# Side-chain swaps in a minibinder against an ATPase with chaperone activity

The target was an ATPase with chaperone activity from Pseudomonadota.

Target sequence: MADDYQIEIPPSFTALYTDARHRLTVPLAWLRERYEVCEDLAQQLIESAQHIHHDLGVPQHEVLQRMQAGLLTPEAGFDAAQGRWVLLRLTELLGWGWDWERG

Starting minibinder: SEKRRLERRIAVLKIVIPILKYLLENIPPKYDPKGREALKEELKEMIKRLERELERTIRRLREAQ

The two are predicted to dock like this:
Amino acid sequence: MADDYQIEIPPSFTALYTDARHRLTVPLAWLRERYEVCEDLAQQLIESAQHIHHDLGVPQHEVLQRMQAGLLTPEAGFDAAQGRWVLLRLTELLGWGWDWERG
Amino acid sequence: SEKRRLERRIAVLKIVIPILKYLLENIPPKYDPKGREALKEELKEMIKRLERELERTIRRLREAQ
Repeated sequence: MADDYQIEIPPSFTALYTDARHRLTVPLAWLRERYEVCEDLAQQLIESAQHIHHDLGVPQHEVLQRMQAGLLTPEAGFDAAQGRWVLLRLTELLGWGWDWERG
Repeated sequence: SEKRRLERRIAVLKIVIPILKYLLENIPPKYDPKGREALKEELKEMIKRLERELERTIRRLREAQ
């Protein structure tokens, strides 16, 4: 029930599953579920990313690159677009400057 | 709904825990190799805390009728 039309899915996430005519290529319920998982995942990774960077001394870029590698494992069930979205969202939440053009 | 919220949390934890284990196993030695082992214990404790939460969340989902 949850009134799914009231849950705001960011355009950046919707665009991952939209064709050239701006129509969804997946069911809306599926899109919402995937978005909610991806957002919650990004939020959960904040603490560990900060610990690895600040306490273990790993540079910000390296932390994100290694988290990306973990997200792309088959066990995660994510495609590459979802994994990239999670990392961009995580970078935003952390306030870290990730340069995706180099990557 | 509570059931959907618990299911989502379980899905997230099942993804996060392997990511953190991968990170723990793959920190290059060049990043503070002499102090790295002691600091890795905190990451190990984060993983254990999340594993306990996963168990509790699964139990709560099973108890939700």

All structures and outcomes reported here were computed, so they are plausible predictions that no measurement has confirmed.

## R9L

The first mutant put leucine in place of R9, a residue in the binder's first helix that hydrogen-bonded to target Q44. The predicted effect was strongly negative, and the starting sequence remained the working design. The mutant could not be placed reliably on the target. A leucine side chain cannot form hydrogen bonds, so losing the link to Q44 is a likely cause.

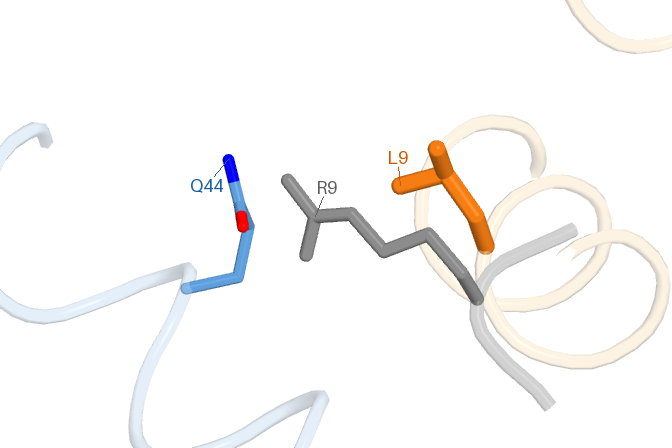
R9L near target Q44, with the old side chain in gray, the new one in orange and the target in blue. Each close-up shows one of several predicted models, with close polar atoms joined by dashes; the discussion ignores those that don't recur across predictions.

## V16A

Binder V16, also in helix 1, rested against target L41 and Q44 and was shortened to alanine. This mutant ranked higher and became the working design. A16 only grazed those residues, while binder E42 gained a hydrogen bond to target H51. The smaller side chain may have let the binder settle more comfortably against the target.

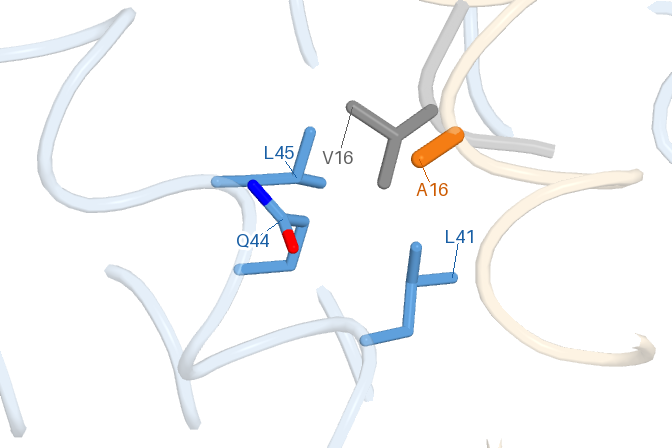
V16A with target L41, Q44 and L45.

## M46F

In the binder's second helix, M46 lay against target E47. Swapping it for phenylalanine was predicted to impair binding, and methionine was kept. The ring still met E47, but a backbone hydrogen bond between binder N26 and target R66 disappeared, suggesting that the rigid side chain shifted the binder.

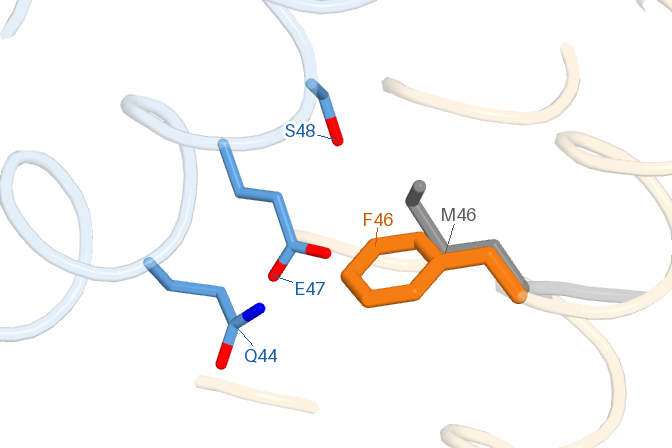
M46F with target Q44, E47 and S48.

## G35L

G35, in binder helix 2, had no consistent target contact and was changed to leucine. Predicted binding was improved, and the swap joined V16A in the working design. L35 packed against target L56. Binder L39 and E42 gained contacts with target I52 and L56, respectively, and binder L23 formed a backbone hydrogen bond to target R66.

Binder L23 and Y31 lost their respective contacts with target I52 and P59, and E42 no longer sat near the like charge of target D55. The benefit probably came from covering a hydrophobic patch, perhaps helped by leucine's greater tendency to form a helix.

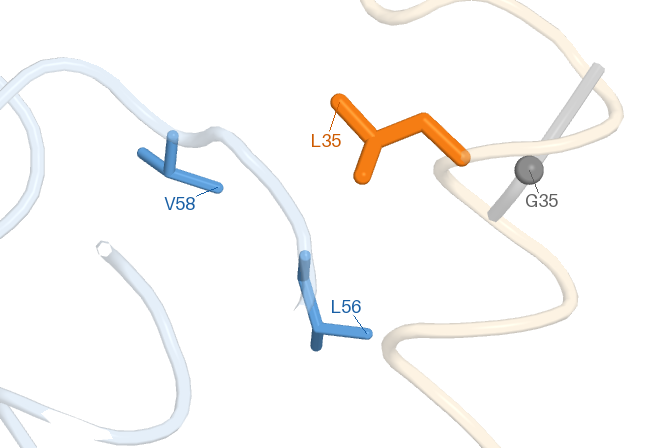
G35L with target L56 and V58, the old binder superimposed on the new pose.

## Y22W

Binder Y22, late in helix 1, covered target A69, G70 and T73. With tryptophan there, the mutant was inferior by the score and was dropped. W22 touched the same residues, so the contacts did not explain the result, although the larger ring may have fitted less well.

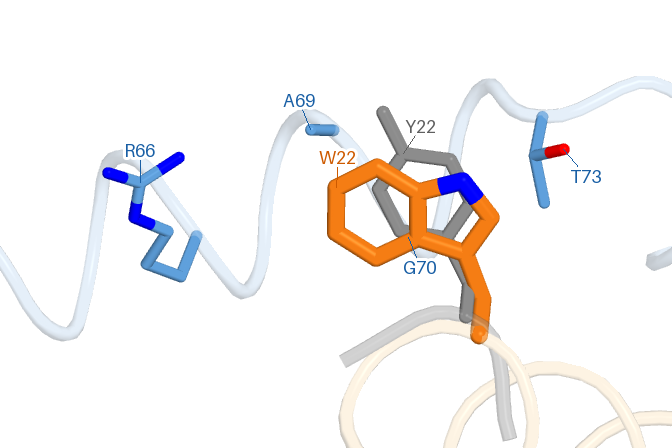
Y22W with target R66, A69, G70 and T73.

## P33G

Glycine replaced P33, which sat early in binder helix 2 without a lasting target contact. The predicted effect was negative, so proline stayed. G33 made no steady contact either. Its flexibility may have loosened a stretch of backbone that proline had held in shape.

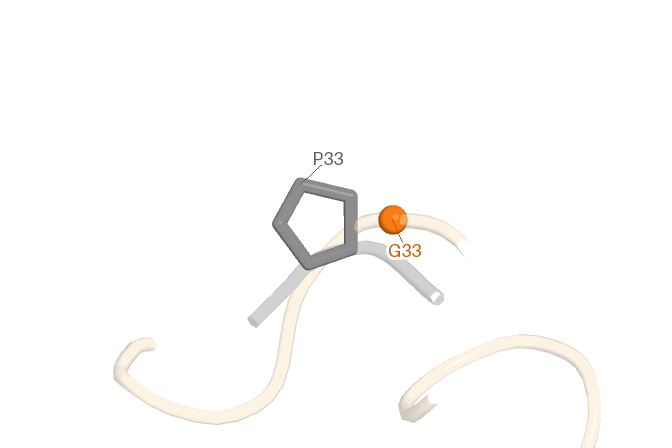
P33G, with no target residue near enough to draw.

## A38G

A38 in binder helix 2, which only brushed target L56, was trimmed to glycine. Predicted binding was essentially unchanged, and the working design kept alanine. G38 was similarly marginal to L56, suggesting that the methyl group added little.

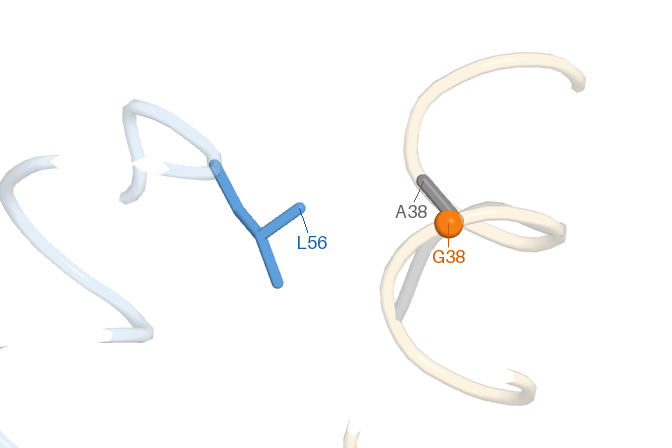
A38G with target L56.

## Y22F

This swap removed the hydroxyl from binder Y22, whose ring lay over target A69, G70 and T73. The mutant ranked about level with the working design and was not adopted. F22 preserved those contacts, so the ring appeared to matter more than the hydroxyl.

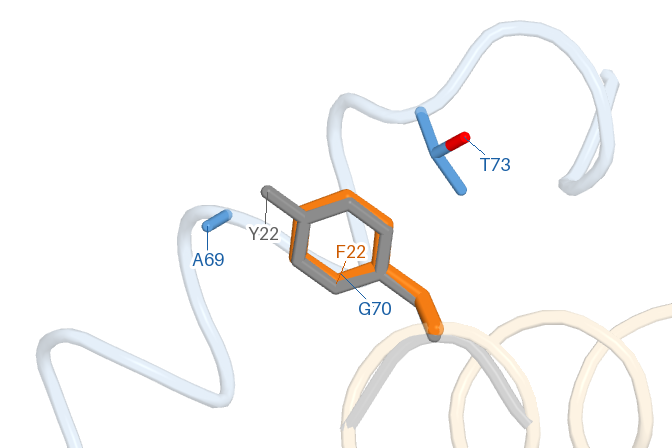
Y22F with target A69, G70 and T73.

## P28W

P28, in the loop between the binder's helices, leaned on target R66 and was exchanged for tryptophan. Predicted binding was sharply reduced, and the swap was discarded. W28 found no stable contact, and binder L23 lost its backbone hydrogen bond to R66. New packing of binder I15 on target A76 and a salt bridge from binder R49 to target E47 did not compensate. The compact, rigid proline probably shaped the loop to fit beside R66.

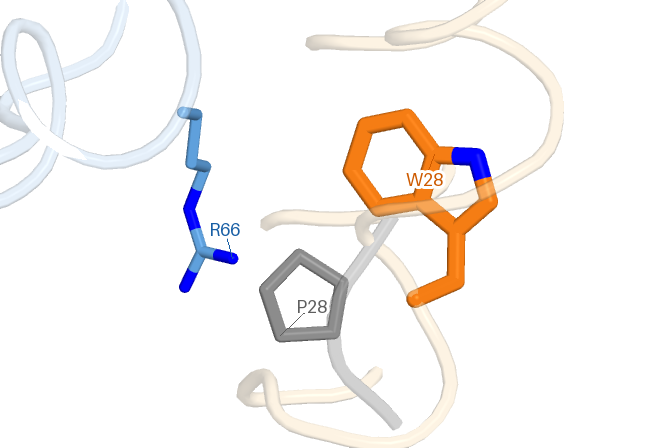
P28W with target R66.

## L20H

Histidine was placed at binder L20, a helix 1 residue that scarcely reached target S48. The mutant was superior by the score, and the swap was carried forward. H20 both packed against S48 and hydrogen-bonded to it, while binder L39 lost contact with target I52. The likely gain was a polar partner for the serine, which the leucine side chain could not provide.

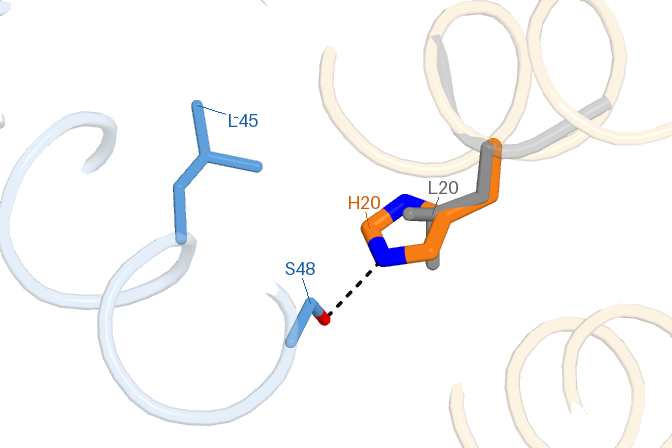
L20H with target L45 and S48.

## Y22E

Binder Y22, still resting on target A69, G70 and T73, was changed to glutamate. This mutant ranked lower, and tyrosine was retained. Of those partners E22 kept only G70, although binder L39 regained target I52. A charged, flexible chain presumably covered these small residues less well than a flat six-membered ring.

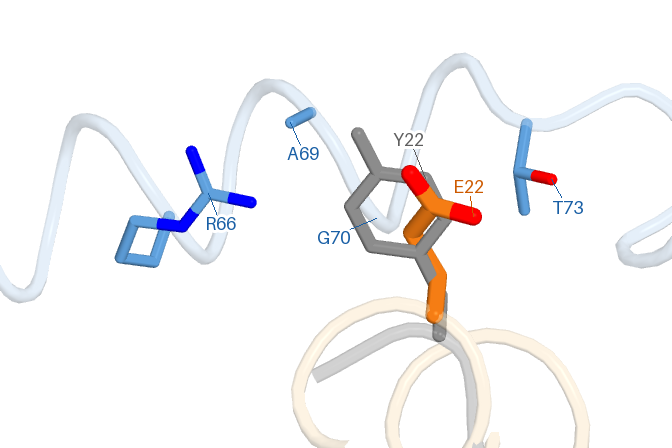
Y22E with target R66, A69, G70 and T73.

## E45R

Arginine reversed the charge of E45, a binder helix 2 residue with no regular target partner. The predicted effect was neutral, leaving the working design as it was. R45 did not engage the target either, which probably explains why its charge mattered little.

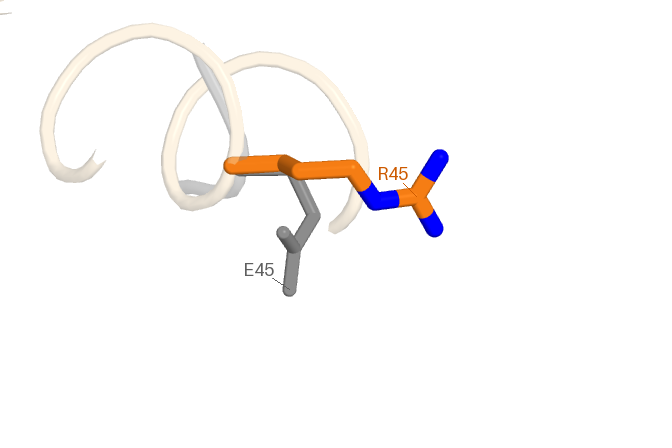
E45R, with no target residue close enough to show.

## E42A

Binder E42 in helix 2 hydrogen-bonded to target H51 and packed against H51 and L56. Cutting it back to alanine left predicted binding about the same, and the swap was not kept. A42 barely reached either residue, while binder L39 again met target I52. Either the hydrogen bond was worth little or the regained packing offset its loss.

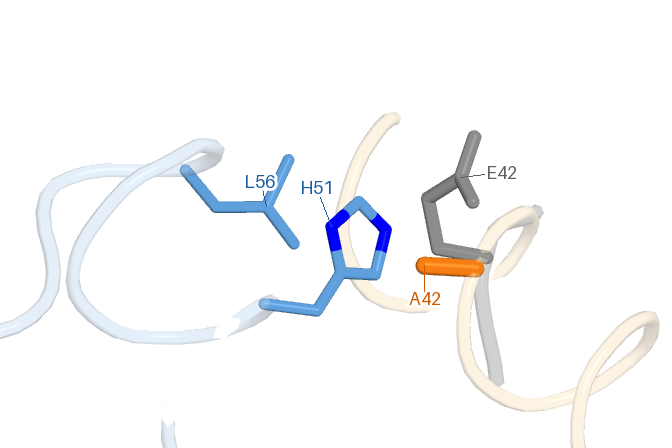
E42A with target H51 and L56.

## L23Y

Near the end of binder helix 1, L23 contacted target R66 and M67 and made a backbone hydrogen bond to R66. A tyrosine mutant ranked about equally, so leucine remained. Y23 packed against target I52, V63 and R66 without that hydrogen bond. Binder L39 and M46 also picked up I52, while binder L35 lost target V58. These gains and losses may have cancelled.

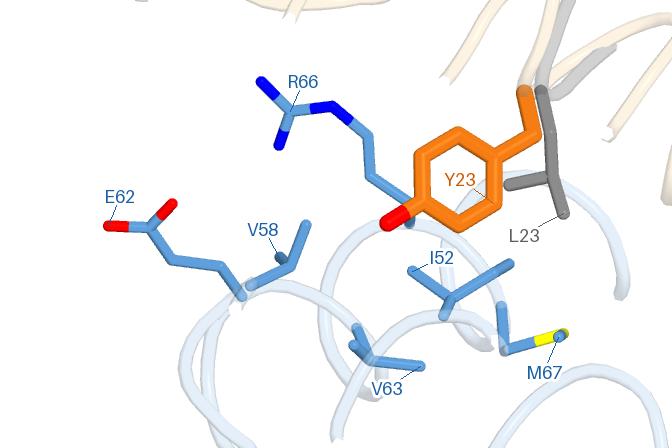
L23Y with target I52, V58, E62, V63, R66 and M67.

## V12L

V12 in binder helix 1, seated among target V37, D40 and L41, was enlarged to leucine. The swap was predicted to impair binding and was set aside. L12 kept D40 and L41 but lost V37, suggesting that the shorter valine matched this site more closely.

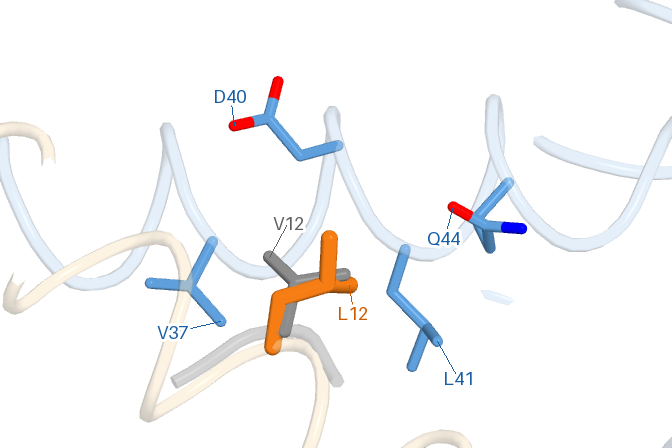
V12L with target V37, D40, L41 and Q44.

## I15R

Binder I15 in helix 1 touched a hydrophobic patch formed by target L41, A76 and F78. With arginine in its place, predicted binding was roughly unchanged, and isoleucine was kept. R15 packed against F78 and hydrogen-bonded to the backbone of target G77, but lay near the positive charge of target R34. Binder A11 and I19 gained contacts with target V37 and A76, respectively. The new interactions may have balanced the repulsion and lost packing.

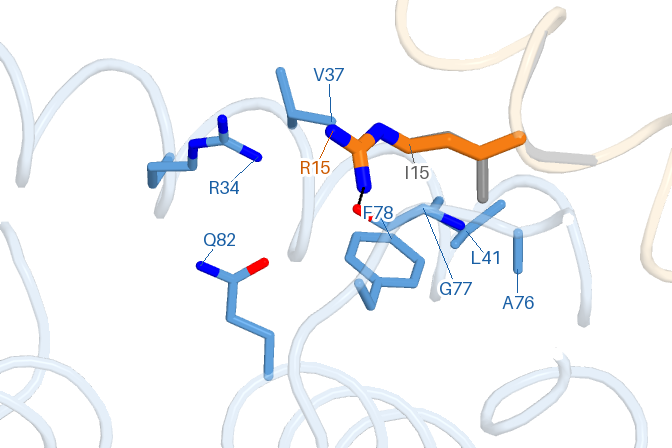
I15R with target R34, V37, L41, A76, G77, F78 and Q82.

## I15V

The same binder residue, in contact with target L41, A76 and F78, was shortened to valine. The mutant was comparable by the score and did not replace the working design. V15 retained L41 and F78 but not A76, and binder A11 gained target V37. The site appeared to tolerate some lost packing when a neighbor added contact.

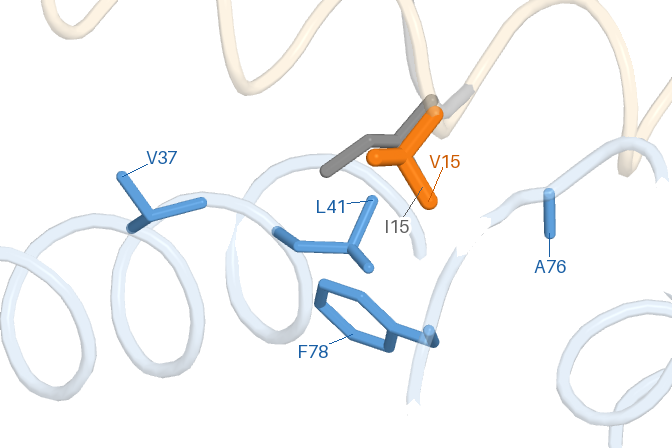
I15V with target V37, L41, A76 and F78.

## V16A/L20H/G35L

The best design overall carried V16A/L20H/G35L. It ranked far higher than the starting design, and its interface was predicted with confidence.

Final sequence: SEKRRLERRIAVLKIAIPIHKYLLENIPPKYDPKLREALKEELKEMIKRLERELERTIRRLREAQ

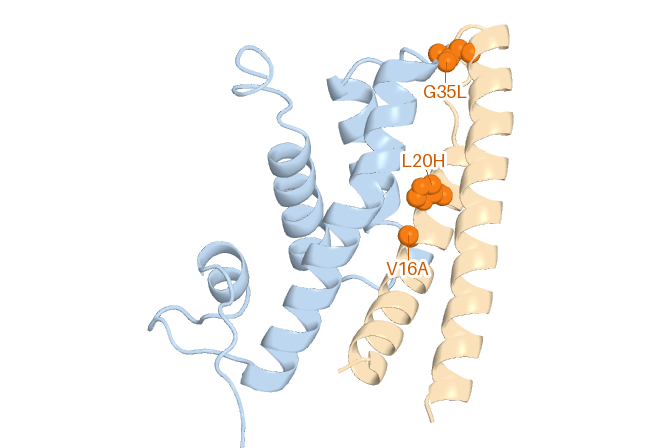
The final complex, with the target in pale blue, the binder in pale orange and the V16A/L20H/G35L side chains as orange spheres.

## What the predictions favored

Binder helix 1 carried much of the modelled interface. R8, which was never varied, formed salt bridges with target E36 and D40, and R9 hydrogen-bonded to target Q44. Binder V12, I15 and I19 gathered around target L41. Farther along, binder L23 and P28 met target R66, and binder Y31 hydrogen-bonded to target E62. In helix 2, L35 and L39 covered target L56 and V58, while M46 lay against target S48 and H51.

On the binder, the predictions favored arginine at 9, compact side chains at 12 and 16, a hydrogen-bonding histidine at 20, tyrosine or phenylalanine at 22, and a hydrophobic leucine at 35. Positions 15, 23, 38, 42 and 45 tolerated the swaps tried without benefiting. The predictions weighed most heavily against R9L and P28W, and also against extra bulk at 12, 22 or 46, glutamate at 22, and glycine in place of P33.